The target is a PRC-barrel domain-containing protein from Euryarchaeota: MTRVFARSLSRKKVMSNDGKVIGTLKNLRVDFDSGQVVEMLVHPDASFDTSNYDMEDDKILKVSFEAVKDIKDYIVVDRYLARK

The starting binder is a nanobody: EVQLVESGGGLVQPGGSLRLSCAASGFDFDAYNMYWVRQAPGKGLEWVATIIAGFDFTYYVDSVKGRFTISRDNAKKSLYLQMNSLRAEDTAVYYCARGRPGTLLKSLEEGLSYYRGQGTLVTVSS

The predicted pose of the binder on its target:
Amino acid sequence: MTRVFARSLSRKKVMSNDGKVIGTLKNLRVDFDSGQVVEMLVHPDASFDTSNYDMEDDKILKVSFEAVKDIKDYIVVDRYLARK
Amino acid sequence: EVQLVESGGGLVQPGGSLRLSCAASGFDFDAYNMYWVRQAPGKGLEWVATIIAGFDFTYYVDSVKGRFTISRDNAKKSLYLQMNSLRAEDTAVYYCARGRPGTLLKSLEEGLSYYRGQGTLVTVSS
């Protein structure tokens, strides 16, 4: 069973490992059977081309957690692994 | 070789507290999400709590929320579970587990069983 949290988690920026701004983290989708993060829910930056990415409600970018490369001050994502 | 060694279990009265520890070695501890899971006598595995690598975000199964706190110390390569207001239903063997990045897991037994310790027994009894 997956859930999202009721509130926005963090203002962490999401960036690609090749330097593109992707957006801002809004929430996480978590599997409560295993306790693992499935995907990030990201408000995309106006400059980011979302056409090859999975979207929720046509507004929120769904980024598989497998695409995350690093988490520091920014969440670093391989934007090609994140594609649909 | 990946090793996870749990400690801190014991016998405690209802309403009491215990702090579990997990010593990790053989992998880059700081880079992994870490989990506590438990197995009550005669029952299957139950996920208890998760702490995400890289930032202080934690979440819990509903039955322990507000009573248990997961934490980590990356310098000591150690994971902790502070258990307060313990109840009889918290009686279980508690396991420390390492997450597997890059794969969506279908079940707790399938994904987490390869990278967990031997467990520490917590008994909550009058």

The site centers on a target strand running from Gly35 to Val38. The binder's Tyr35, Trp47 and Ile52 pack along it, while Thr50 and Tyr59 hydrogen-bond to its backbone. Nearby, the phenylalanines of the binder's CDR2 loop cover largely hydrophobic surface, and leucines from its CDR3 loop rest on the target's Ser34, Gln36 and Val38.

Every structure and outcome here comes from computed predictions, not measurements. Each variant is compared with its parent, the best design up to that point. Numbering is sequential along each chain and follows no antibody scheme.

When introduced together, Y35N and L108F sharply impair predicted binding. In the parent, Tyr35 of CDR1 lies against the target's Gly35 and Gln36, and Leu108 of CDR3 against its Ser34. The variant has no reliable pose, so its contacts can't tell us which change is responsible.

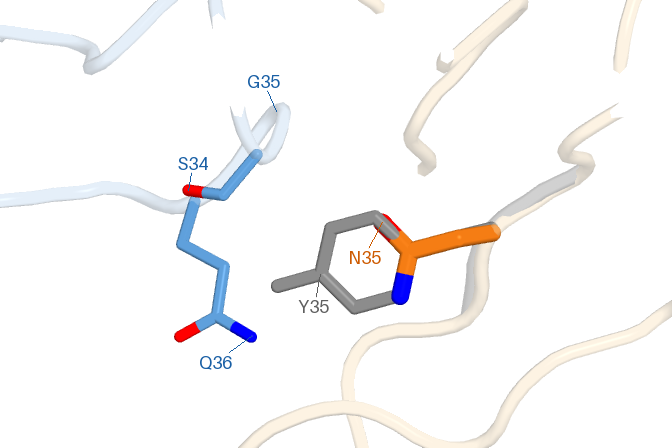
Y35N beside target Ser34, Gly35 and Gln36, with the old side chain gray, the new one orange and target residues blue. In every panel, a dashed line is a polar contact in that particular model; the description keeps to bonds found in a majority of the models.

Following Y35S, F57L and L112S, modelled binding is greatly reduced. The binder gives up both the Tyr35 ring and the Phe57 ring, which sits against the target's Phe5, Leu9 and Leu28. Its Leu112, in CDR3, has no stable contact to lose. Lost aromatic packing is a plausible cause, but the variant's placement is too uncertain to check.

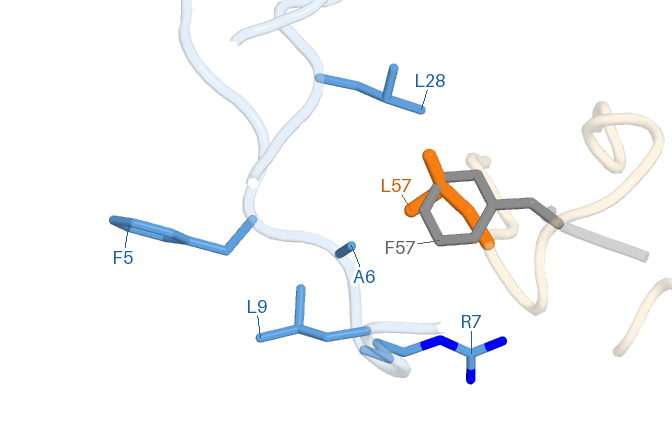
F57L near target Phe5, Leu9 and Leu28.

Let's talk about R100P. It hurts predicted binding badly, leaving no trustworthy pose. Arg100, in the binder's CDR3, makes no lasting contact with the target, so contacts don't explain this. Proline restricts the backbone and may distort the loop.

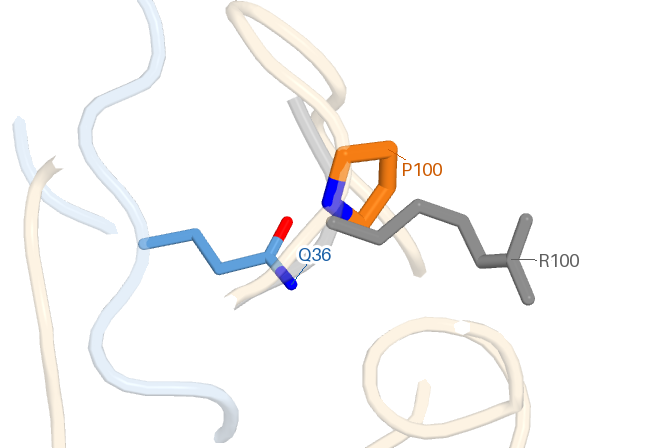
R100P with target Gln36.

In this binder, L105F improves predicted binding. The CDR3 leucine leans on the target's Gln36, and phenylalanine keeps that packing while adding a backbone hydrogen bond to the same residue. In CDR2, Gly54 gains a backbone hydrogen bond to target Lys12 and Phe55 reaches target Leu25, so the larger side chain may help seat the whole binder. This variant becomes the parent.

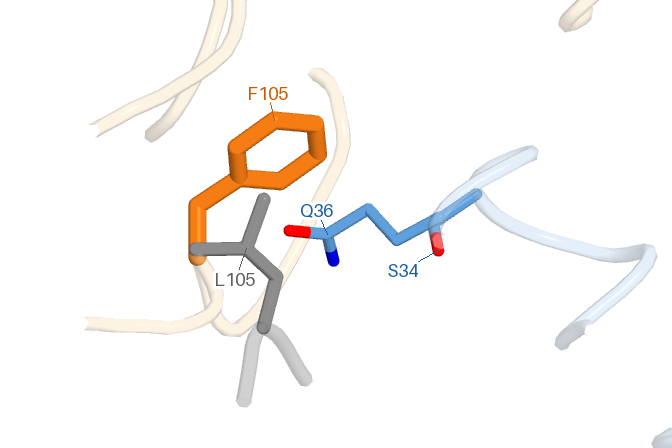
L105F beside target Ser34 and Gln36.

After Y59N, computed binding is reduced. The CDR2 tyrosine spans the target's Phe5, Val30, Phe32 and Gly35 and hydrogen-bonds to the Gly35 backbone. Asparagine keeps only the Phe32 contact and seems too short and polar for this patch, even though the binder's Phe55 and Phe57 pick up some packing.

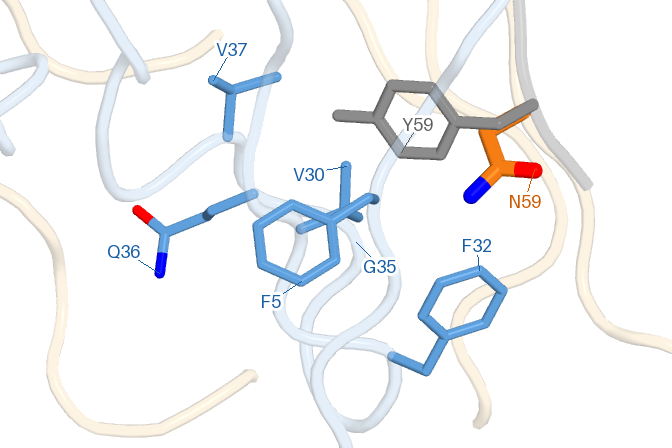
Y59N among target Phe5, Val30, Phe32 and Gly35.

Consider G102N with L104N, both in CDR3. They leave predicted binding about the same. Position 102 grazes the target's Glu66 either way. Leu104 packs against target Gln36 and Glu66, with a backbone hydrogen bond to the latter, and asparagine holds none of this. Those contacts may be dispensable, or the changes may offset each other. The parent stays.

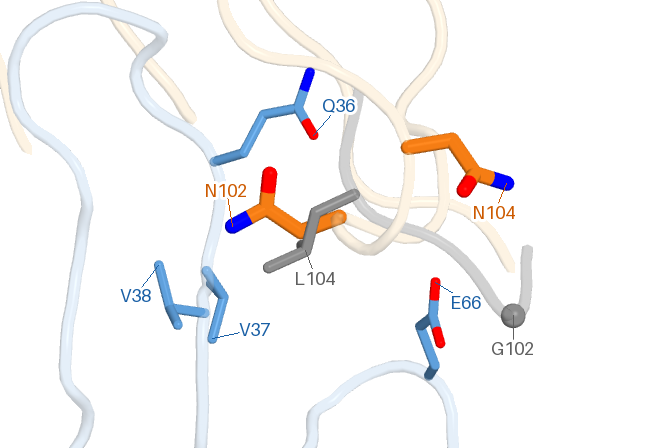
L104N and G102N near target Gln36, Val38 and Glu66.

When made together, Y35V and Y59H severely impair modelled binding. Both parent tyrosines touch the target's Gly35, and without them no dependable pose emerges. Histidine may fail to reproduce Tyr59's packing and hydrogen bond, though its effect can't be separated from the valine's.

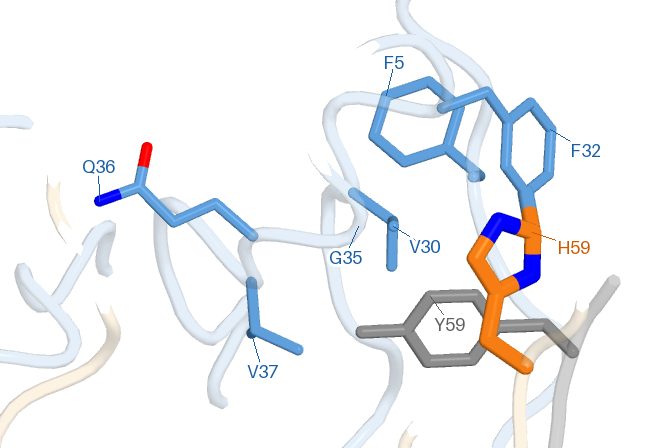
Y59H among target Phe5, Val30, Phe32 and Gly35.

Following F55L and G111L, predicted binding is enhanced. Like the phenylalanine, the binder's Leu55 contacts target Lys12 and Leu25, but it trades Ile75 for Ile71. Binder Phe105 gains packing against target Ser34, while binder Gly54 loses its hydrogen bond. Position 111, in CDR3, has no consistent contact before or after. Leucine may fit better at 55, or Leu111 may act indirectly. Both changes carry forward.

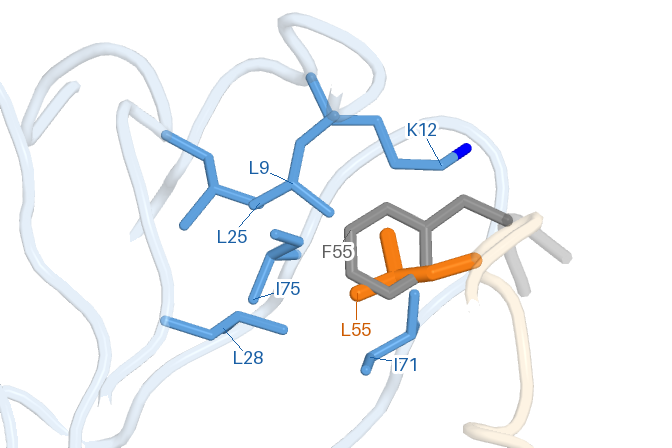
F55L among target Lys12, Leu25, Ile71 and Ile75.

Let's look at A31S with F105Y. They make little difference to expected binding. In CDR1, Ser31 hydrogen-bonds to the target's Lys72, where alanine has no firm contact. Binder Tyr105 keeps the phenylalanine's contacts and adds a hydrogen bond to the target's Ser34 backbone. The new bonds may only repay the cost of displacing water, and neither change is kept.

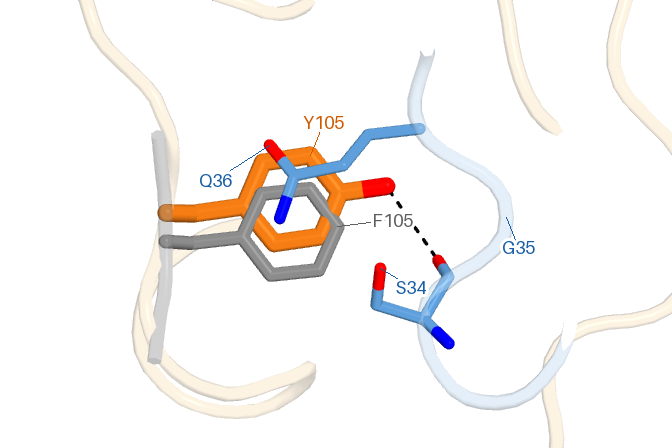
F105Y beside target Ser34, Gly35 and Gln36.

Introduced alone, A31D has essentially no effect on predicted binding. The aspartate forms a salt bridge with the target's Lys72 but also sits near its negatively charged Asp70. Attraction and repulsion may cancel, and the parent keeps alanine.

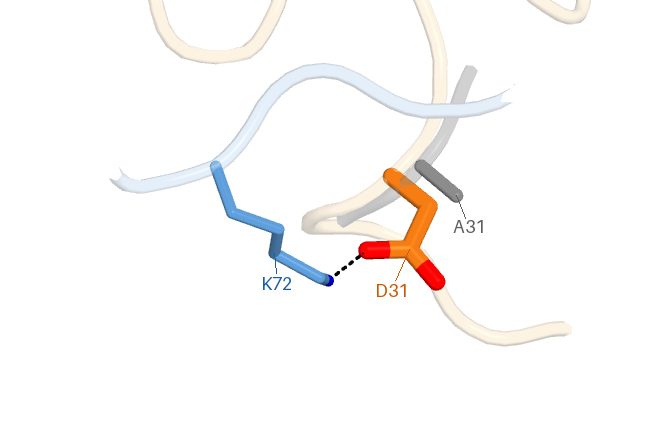
A31D with target Lys72.

With L108Y, modelled binding is reduced. Tyrosine retains the leucine's packing against target Ser34 and adds a hydrogen bond to its backbone. Elsewhere, binder Gly54 and Pro101 gain contacts, but Tyr35 loses target Gln36 and Phe105 loses target Ser34. The bulkier ring may displace its neighbors at a net cost.

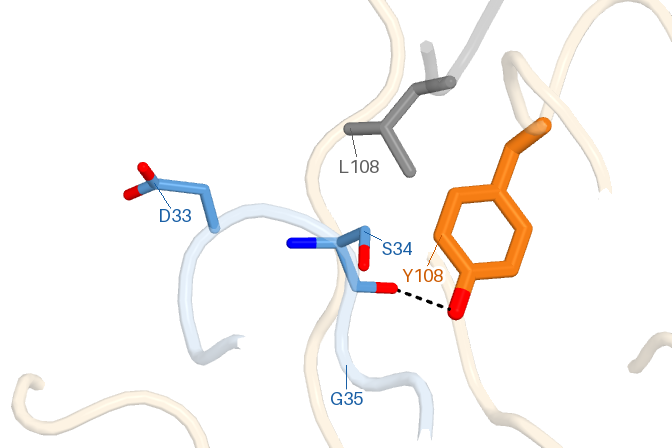
L108Y beside target Asp33, Ser34 and Gly35.

Now take G54D, L55D and T103R. Together they hurt predicted binding severely. Binder Asp54 turns a glancing contact into a salt bridge with target Lys12, but lies near the like charge of target Asp73. Binder Asp55 abandons the leucine's packing and only brushes target Ser10, while Ile52 loses target Val37. Position 103 in CDR3 remains peripheral. Putting charge on a hydrophobic patch is a likely contributor.

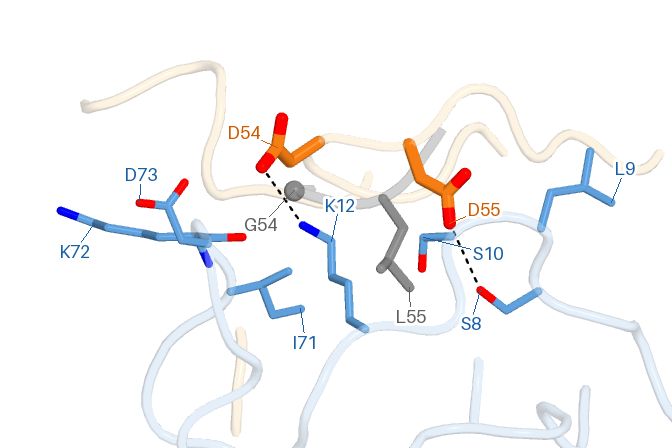
L55D and G54D near target Ser10, Lys12, Ile71 and Asp73.

When added to the parent, T58S, G99N and P101I improve computed binding. None of the original residues holds a steady contact, and neither does Ser58 in CDR2 or Asn99 in CDR3. Ile101, however, reaches from CDR3 to the target's Val68 and Ile71. That hydrophobic match is the simplest explanation, although no variant isolates it. All three changes enter the parent.

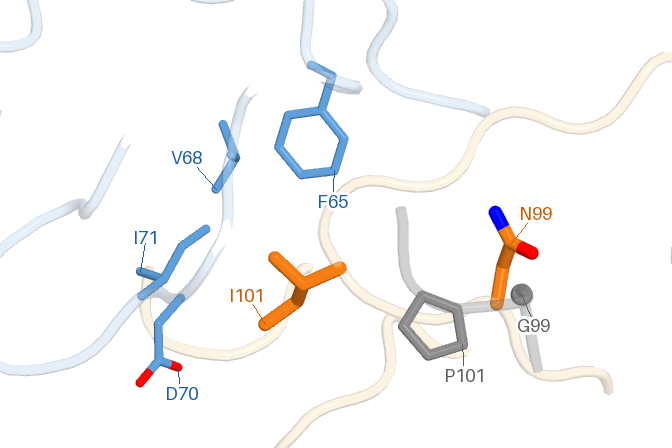
P101I and G99N near target Phe65, Val68 and Ile71.

Following T50E, L55T and G102Y, predicted binding falls steeply. The binder's Thr50, which hydrogen-bonds to the target's Gly35 backbone, becomes longer and charged. Its Leu55 becomes smaller and more polar, and a ring replaces Gly102, which skims target Phe65, Glu66 and Val68. Any of these could disturb the fit, and there is no reliable pose to distinguish them.

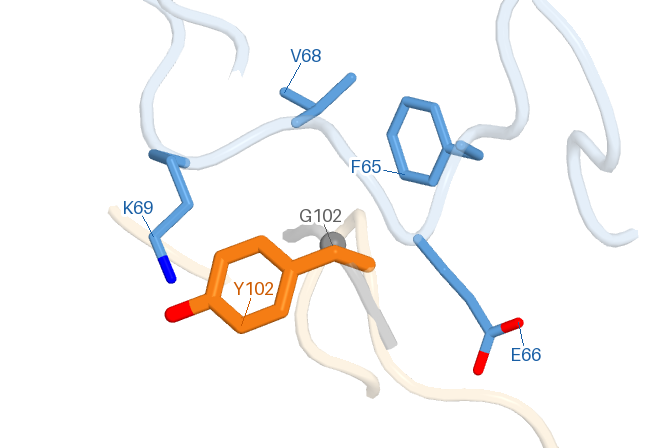
G102Y near target Phe65, Glu66 and Val68.

Let's talk about T103V, L104R and F105P, all in CDR3. They hurt expected binding. Position 103 still just grazes the target's Gln36. Arg104 keeps the leucine's partners, adding target Val38 and a salt bridge to Glu66, and binder Tyr35 gains a hydrogen bond to Gln36. Pro105 still touches Gln36 but loses the backbone hydrogen bond to it and the packing against target Ser34. Proline lacks both an aromatic ring and a backbone NH, which may outweigh the gains.

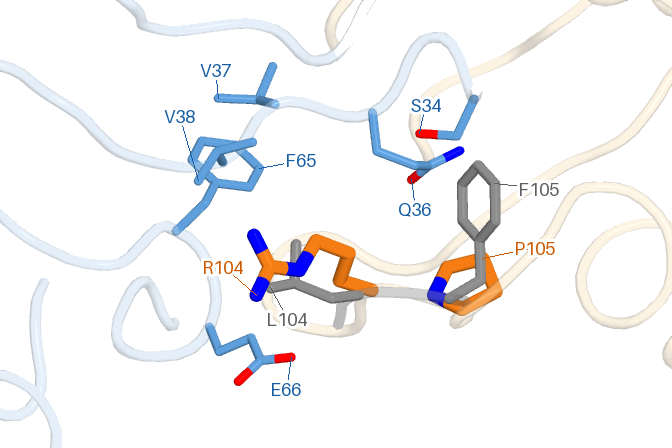
L104R and F105P beside target Ser34, Gln36, Val38 and Glu66.

Introduced as a set, I52Y, F57M and L104H strongly impair predicted binding. Binder Tyr52 still rests on target Val37 and adds a hydrogen bond to the Gly35 backbone, while His104 forms one to target Gln36. However, binder Tyr59 loses its hold on Gly35, and Leu55 leaves target Leu25. Met57 keeps target Leu28 but exchanges Phe5 and Leu9 for Ser8. The new polar contacts apparently can't make up for the disrupted CDR2 packing.

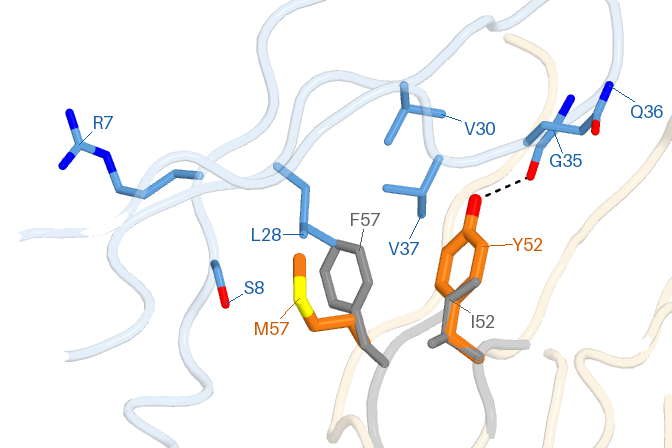
F57M and I52Y near target Ser8, Leu28, Gly35 and Val37.

The best design overall carries F55L, T58S, G99N, P101I, L105F and G111L. Its interface is confidently modelled, and it ranks far above the start in predicted binding: EVQLVESGGGLVQPGGSLRLSCAASGFDFDAYNMYWVRQAPGKGLEWVATIIAGLDFSYYVDSVKGRFTISRDNAKKSLYLQMNSLRAEDTAVYYCARNRIGTLFKSLEELLSYYRGQGTLVTVSS

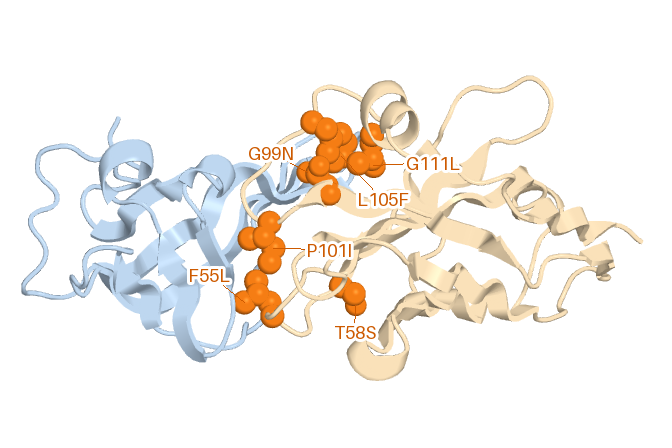
The final complex, with the target pale blue, the binder pale orange and side chains that differ from the start as orange spheres.

The predictions favor a binder that holds the target's backbone around Gly35 and surrounds it with hydrophobic packing. On the binder, that means tyrosine at 59, with Thr50 as a fellow hydrogen-bond partner. Keeping Tyr35, Thr50, Ile52 and Phe57 looks prudent, though each is replaced only alongside other changes. The framework's Trp47, against target Phe32, Ser34 and Gly35, and Asp62, paired with target Arg3, belong to the interface but go untested.

Around that core, the favored binder has leucine at 55 and isoleucine at 101 facing the patch around target Ile71, an aromatic ring at 105 over target Ser34 and Gln36, and leucine rather than tyrosine at 108. Binder positions 31 and 104 appear more forgiving. The predictions argue against proline at 100 and, less directly, against proline at 105 or polar residues at 55. They also give little reason to chase extra hydrogen bonds or salt bridges at the expense of existing packing.